The patch of YhbY that this nanobody covers is built from two helical stretches, a strand and the loops beside them, with several leucines set among charged side chains. YhbY is a bacterial RNA-binding protein involved in ribosome assembly. All the structures and binding effects described here come from computation, and none has been measured.

The target sequence: MDELEGFQRRHLRSLAHPLRPVVMIGKEGLTEAVLAKTDQELLAHELIKVRFGDWKEEKRALLAEMAEKLLAEVVGVVGHVGILFRQNREPKKRKIRVPARPRAQAGRAGGGGGAGS

The starting nanobody: EVQLVESGGGLVQAGDSLRLSCTASGRTLSNLRVAWFRQAPGKEREFVSVIKPSDGSTDYADSVRGRFSISADSAKNTVYLQMNSLKPEDTAVYYCAVMPAIGPRNYRDADVYQHWGQGTQVTVSS

A model of the two together, with the target as the first chain:
Amino acid sequence: MDELEGFQRRHLRSLAHPLRPVVMIGKEGLTEAVLAKTDQELLAHELIKVRFGDWKEEKRALLAEMAEKLLAEVVGVVGHVGILFRQNREPKKRKIRVPARPRAQAGRAGGGGGAGS
Amino acid sequence: EVQLVESGGGLVQAGDSLRLSCTASGRTLSNLRVAWFRQAPGKEREFVSVIKPSDGSTDYADSVRGRFSISADSAKNTVYLQMNSLKPEDTAVYYCAVMPAIGPRNYRDADVYQHWGQGTQVTVSS
């Protein structure tokens, strides 16, 4: 899965709006159990919310660490809720479609970061 | 996006050695579980070896234990498979693949791996 573009993040955020958080980050932080639960929820739903009940000042760093360890993408942060996305490898098991950009802008999509595809 | 590129395959004689490389871009392999799988013509993809670079733990399929050795070079973001005492039955396309180091623990199951390389052919003639 390529790095998400802004319009794709907006689409995924819209889809995430009615969802309830399925993972809670408490005082213990990113425990093995929290990461395992998050992995299971990503496998089942692809798009999930993670609520920070603690570690609120560090939420962006912790969310980035979760995404790195779980091969997921950060879609956004709203208040103390992070949004993670990881699409199923098998197309037939995918539940969330990610919109493609109309061709008029394909030449400007530069992506600074590195991961290609 | 994680991209994985295998290299080092080729045609060798039984008893020879080869070293395969899997180099990643887009993500650091040291935070993942990295495995080699192989697929012979007409057969299912099968587990060969796995490494968790963060703690150095490894595992091997029984058919290659003692002959193959997996290792990691975090500075090069690369995992190696040293294949010694090659046999004709080792002939296959070899794939590297990655999964979260924390996620499902059945690392021998190909279905739990999120990203795969394109493969490198190893042919061992008798």

Residues are numbered sequentially along each chain, not by an antibody scheme. At the start, the binder's Arg27 and Leu32 in the CDR1 loop, together with Pro100, Gln114 and His115 in CDR3, gather around the target's Leu71. Each design adds substitutions to the running best and is compared with it.

The first design is R105Q+A110V, both in CDR3. Arg105 has no steady partner in the starting complex, and Ala110 only grazes the target's Arg89. The pair is predicted to be tolerated, with no clear gain, so the starting sequence stays. Gln105 hydrogen-bonds to the target's Asp39, while Val110 makes no lasting contact. The binder's Arg27 and Gln114 each lose a hydrogen bond to the target backbone, which may offset the new one.

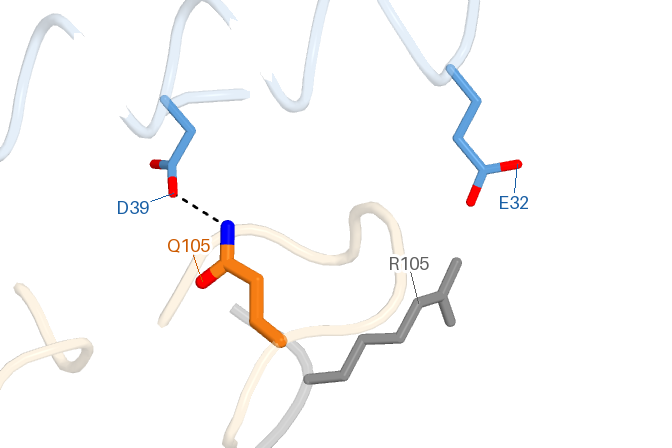
R105Q beside the target's Glu32 and Asp39, with the old side chain in gray, the new one in orange and target residues in blue. These views use one predicted model apiece and draw its polar contacts as dashes; the description keeps to bonds found in a majority of the models.

P100R+Y113R changes a CDR3 proline that rests on the target's Leu70 and Leu71, along with a tyrosine whose backbone hydrogen-bonds to the target's Arg89. This is predicted to be severely damaging. No reliable bound arrangement emerges, so there are no new contacts to read. A long, charged side chain may suit the leucines poorly, but either substitution could be responsible.

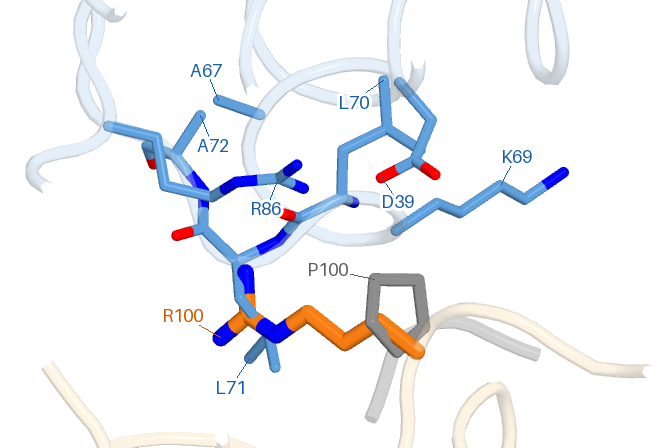
P100R laid onto the earlier design's pose, near the target's Asp39, Leu70, Leu71 and Arg86.

In CDR1, N31W replaces an asparagine that just brushes the target's Glu68 and Lys69. The substitution is predicted to be advantageous, and this design becomes the running best. Trp31 lies against Lys69. A lysine has a hydrocarbon stem beneath its charged tip, and the broad indole ring probably covers surface there that asparagine could hardly reach.

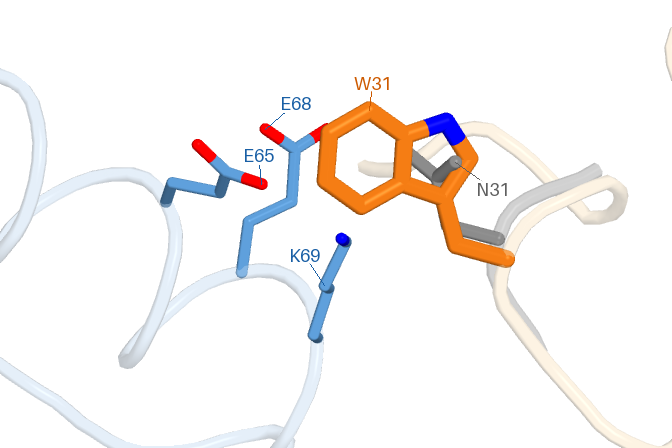
N31W with the target's Glu65, Glu68 and Lys69.

Q114Y puts an aromatic ring in CDR3, where glutamine sits against the target's Leu71 and Arg86. It is predicted to be tolerated, and the running best is unchanged. Tyr114 keeps both contacts, hydrogen-bonds to Arg86 and reaches the target's Arg89. Meanwhile the binder's Arg27 loses its links to the target's Ala72 and Glu73, so gains and losses may cancel.

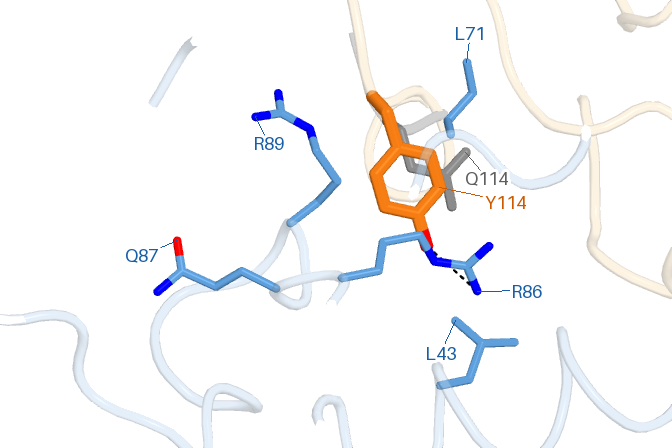
Q114Y among the target's Leu71, Arg86 and Arg89.

W31N+R108Y swaps the tryptophan on the target's Lys69 back to asparagine and changes a CDR3 arginine that has no regular contact. The combination is predicted to be damaging. Neither new residue engages the target, although a salt bridge appears between the binder's Asp111 and the target's Lys93. Given the effect of N31W alone, losing the ring is the likely cause.

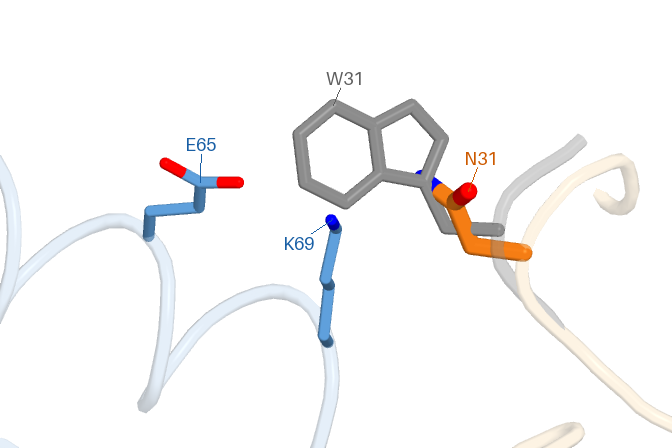
W31N near the target's Glu65 and Lys69.

Next comes R105H+Q114D. In the running best, Arg105 forms a salt bridge with the target's Asp39 while lying near its like-charged Arg86, and Gln114 touches the target's Leu71 and Arg86. This design is predicted to be damaging. His105 scarcely reaches Asp39, Asp114 keeps only Leu71, and the binder's Trp116 comes away from the target's Arg89. Both the lost salt bridge and a carboxylate placed against a leucine could contribute.

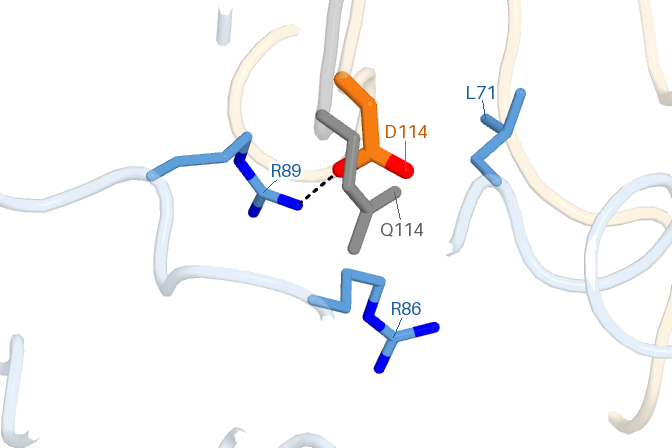
Q114D with the target's Leu71, Arg86 and Arg89.

P100R+R105P exchanges the proline on the target's Leu70 and Leu71 with the arginine paired to its Asp39. The exchange is predicted to be damaging. Arg100 still touches the leucines and takes over the salt bridge, but it sits close to the target's positive Arg86, and Pro105 has no steady contact. Moving a proline may also disturb the shape of CDR3, since its ring restricts the backbone.

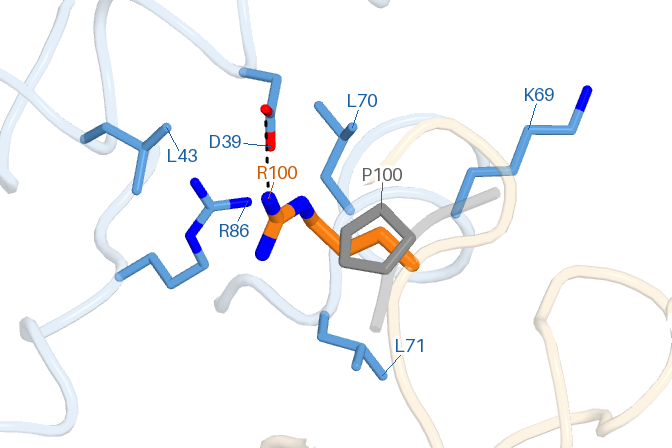
P100R amid the target's Asp39, Leu70, Leu71 and Arg86.

The same two residues, one on the leucine pair and one facing Asp39, change in P100W+R105K. Here the effect is predicted to be severely damaging, and the binder cannot be placed on the target with confidence. Lysine preserves the positive charge, which makes the bulky tryptophan the more natural suspect, though the design does not separate them.

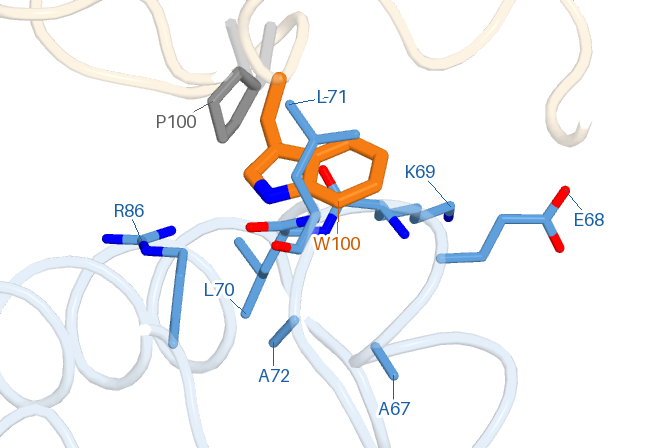
P100W overlaid on the earlier design's pose, with the target's Leu70, Leu71 and Arg86.

R27N+I102V shortens a side chain in each of CDR1 and CDR3. Arg27 lies along the target's Glu68 and Leu71, bonds to the backbone of its Ala67 and Ala72, and pairs with its Glu73, while Ile102 touches the target's Leu70. The pair is predicted to be advantageous, and both substitutions join Trp31 in the running best. Asn27 hydrogen-bonds to the Glu68 backbone, and Val102 settles against the target's Leu35, Ala36 and Asp39. Smaller residues may let the loops seat more comfortably, although neither can be credited alone. Even a residue as well connected as Arg27 can be replaceable.

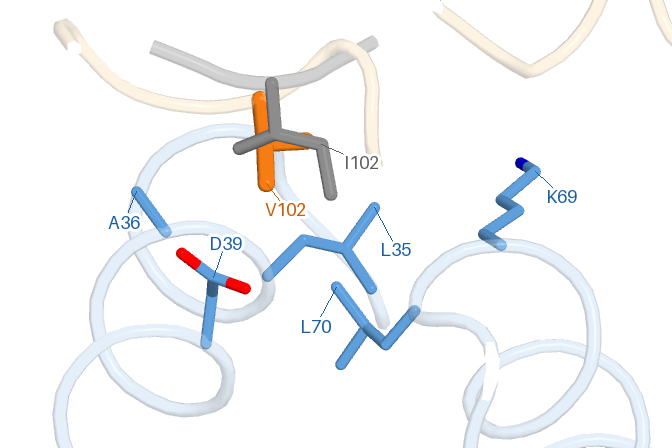
I102V beside the target's Leu35, Ala36, Asp39 and Leu70.

P100T+Y113R alters the proline on the target's leucine pair and a tyrosine that now only skims the target's Arg89. The result is predicted to be damaging. Thr100 retains both leucines and adds a hydrogen bond to the target's Asp39, while Arg113 remains at the margin. These contacts do not explain the decline, but the loss of proline's rigidity might.

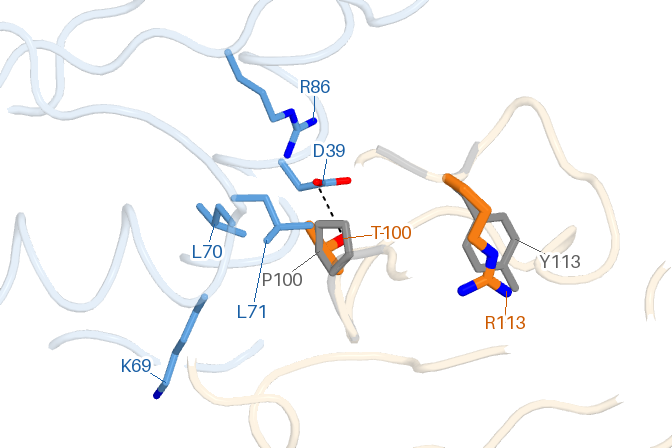
P100T+Y113R, with the target's Asp39, Leu70, Leu71 and Arg86.

V102E+D111S moves a negative charge within CDR3. Val102 contacts the target's Leu35, Ala36 and Asp39, and Asp111 lies near the target's similarly charged Glu90. Together the substitutions are predicted to be damaging. Ser111 removes one like-charge pairing, but Glu102 creates another with the target's Glu32 and loses Ala36 and Asp39. A nonpolar spot flanked by acids is probably a poor home for glutamate.

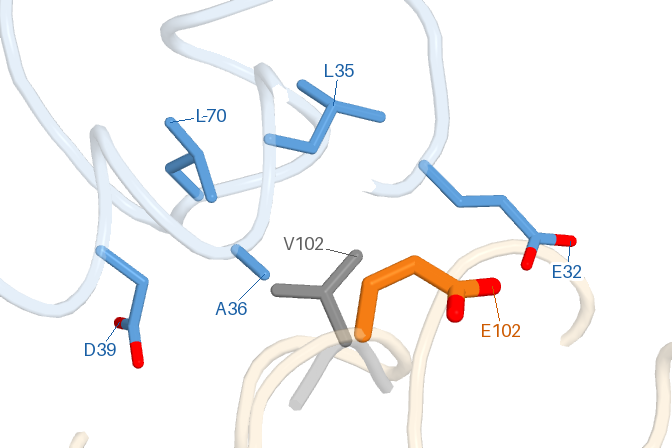
V102E with the target's Glu32, Leu35, Ala36 and Asp39.

In P100A+G103Q, the proline covering the target's Leu70 and Leu71 shrinks, and a CDR3 glycine at the edge of the target's Ala36 gains a side chain. This is predicted to be damaging. Ala100 reaches only Leu70, while Gln103 leans on the target's Asp39. Reduced leucine coverage may matter, as may replacing both proline and glycine, which have unusual backbone preferences.

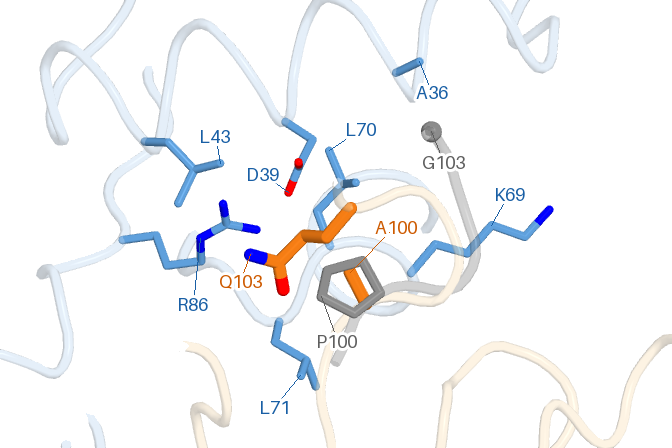
P100A+G103Q near the target's Ala36, Asp39, Leu70 and Leu71.

P100N changes only that proline on the leucine pair. On its own, the substitution is predicted to be severely damaging. Asn100 hydrogen-bonds to the target's Asp39 and keeps Leu70, but loses Leu71. This isolates the position, and suggests that a polar bond cannot make up for a compact, rigid, nonpolar ring.

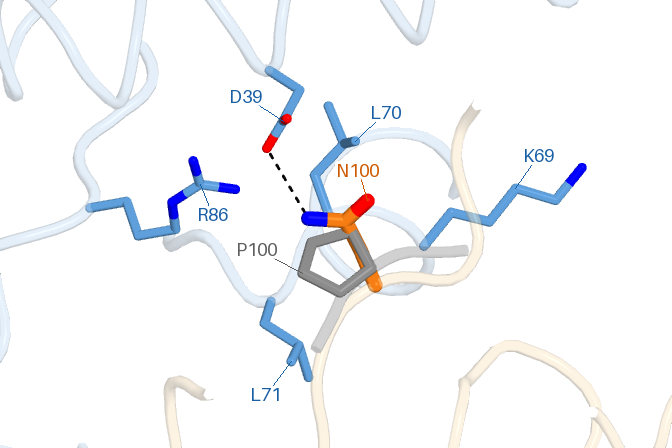
P100N with the target's Asp39, Leu70 and Leu71.

R105Y replaces the arginine that pairs with the target's Asp39, now also touches its Leu43, and sits near its Arg86. Tyrosine is predicted to be tolerated, and the running best keeps arginine. Tyr105 both rests against Asp39 and hydrogen-bonds to it. Giving up the salt bridge may be balanced by this new bond and by relief from repulsion with Arg86.

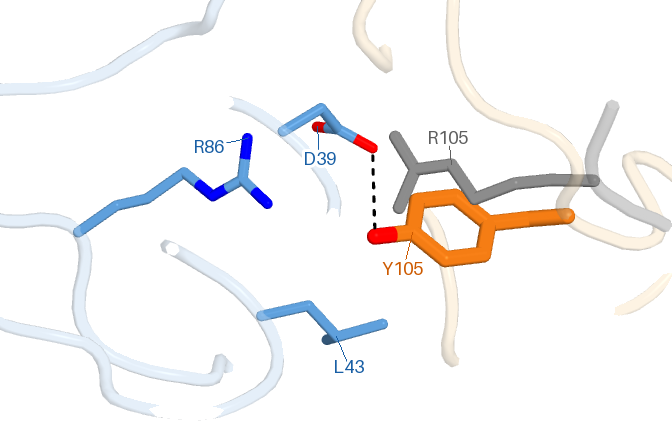
R105Y beside the target's Asp39, Leu43 and Arg86.

Back in CDR1, W31T puts a small branched residue where tryptophan spans the target's Glu68 and Lys69. The change is predicted to be damaging. Thr31 still meets Lys69 but no longer covers Glu68, which fits the idea that this stretch of helix favors a broad side chain.

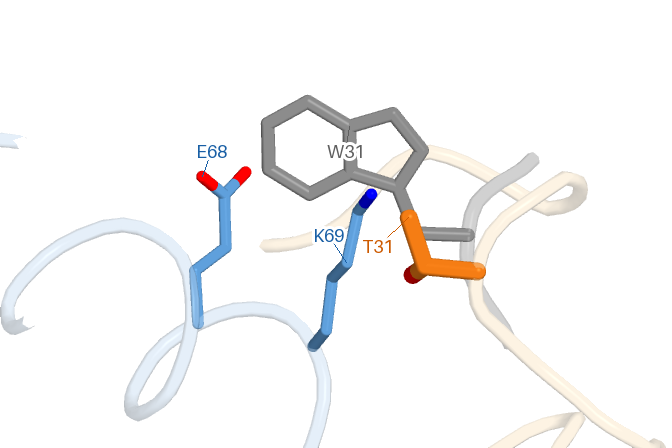
W31T against the target's Glu68 and Lys69.

N27Q+D111S lengthens the amide that bonds to the backbone of the target's Glu68 and removes the binder's charge near the target's Glu90. This pair is predicted to be damaging. Gln27 keeps the hydrogen bond and adds contact with the target's Glu68 and Leu71, while Ser111 rests on Glu90. The new side-chain contacts offer no clear explanation, though the binder's Glu1 also ends up near the target's like-charged Glu3.

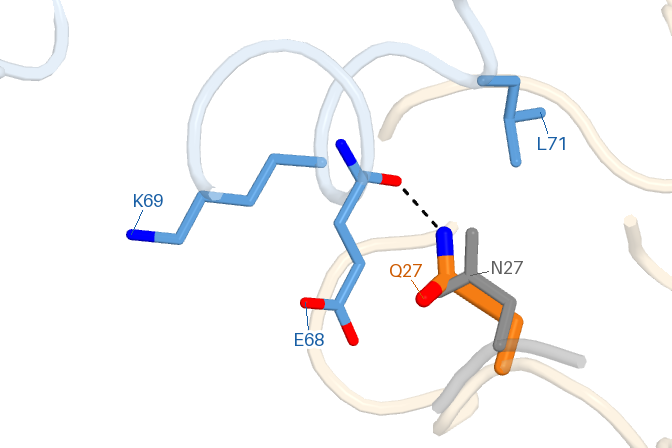
N27Q with the target's Glu68, Lys69 and Leu71.

V98I+Q114L changes both ends of CDR3. Val98 hardly reaches the target's Leu71, while Gln114 touches its Leu71 and Arg86 and hydrogen-bonds to the backbone of its Gln87. The design is predicted to be advantageous and becomes the running best. Ile98 now sits against Leu71, and Leu114 keeps Leu71 and Arg86 without the hydrogen bond. A fuller nonpolar enclosure of Leu71 is the likely benefit, though the share of each substitution is unknown.

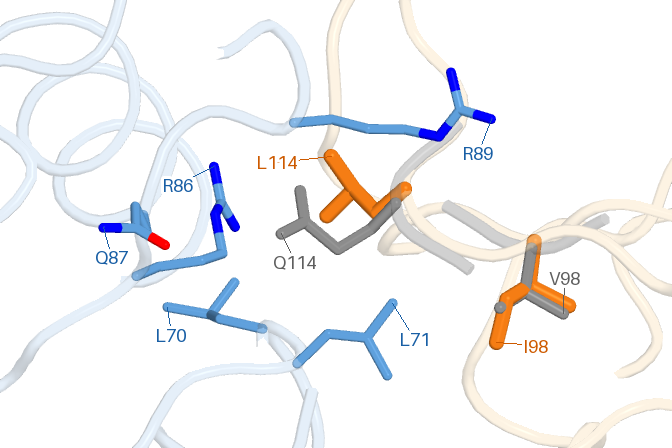
V98I+Q114L around the target's Leu70, Leu71, Arg86 and Gln87.

That design is the best overall. It carries R27N+N31W+V98I+I102V+Q114L, has a confidently modelled interface, and is predicted to be far better than the starting nanobody.

The final sequence: EVQLVESGGGLVQAGDSLRLSCTASGNTLSWLRVAWFRQAPGKEREFVSVIKPSDGSTDYADSVRGRFSISADSAKNTVYLQMNSLKPEDTAVYYCAIMPAVGPRNYRDADVYLHWGQGTQVTVSS

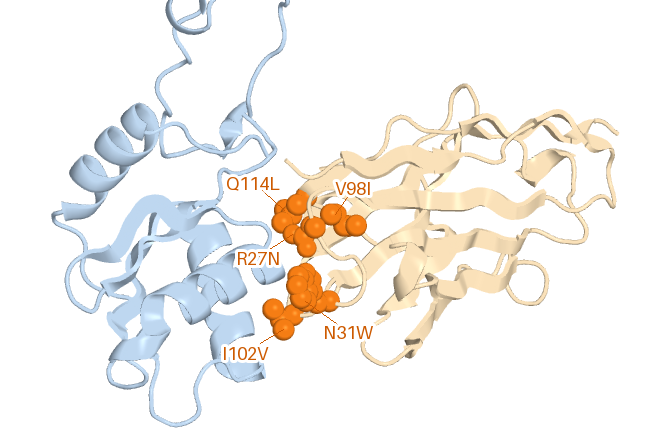
The final complex, with the target in pale blue, the binder in pale orange and side chains that differ from the start as orange spheres.

Against this target, the predictions favor a binder that surrounds YhbY's Leu71 with closely fitting, mostly nonpolar side chains, here Leu32, Ile98, Pro100, Leu114 and His115. Pro100, which also covers the target's Leu70, is the residue to keep, since every design that replaces it fares worse. Binder position 31 favors a large aromatic ring over the target's Glu68 and Lys69. A short hydrogen-bonding residue at binder position 27 and a small hydrophobic one at 102, facing the target's Leu35 and Ala36, are favored as a pair.

There is more freedom at binder position 105, where arginine, tyrosine and glutamine can each bond to the target's Asp39. The predictions argue against shrinking Trp31 and, less directly because they come from paired substitutions, against acidic residues at binder positions 102 and 114. They also give little reason to chase extra hydrogen bonds, especially at the expense of the fit around the target's leucines.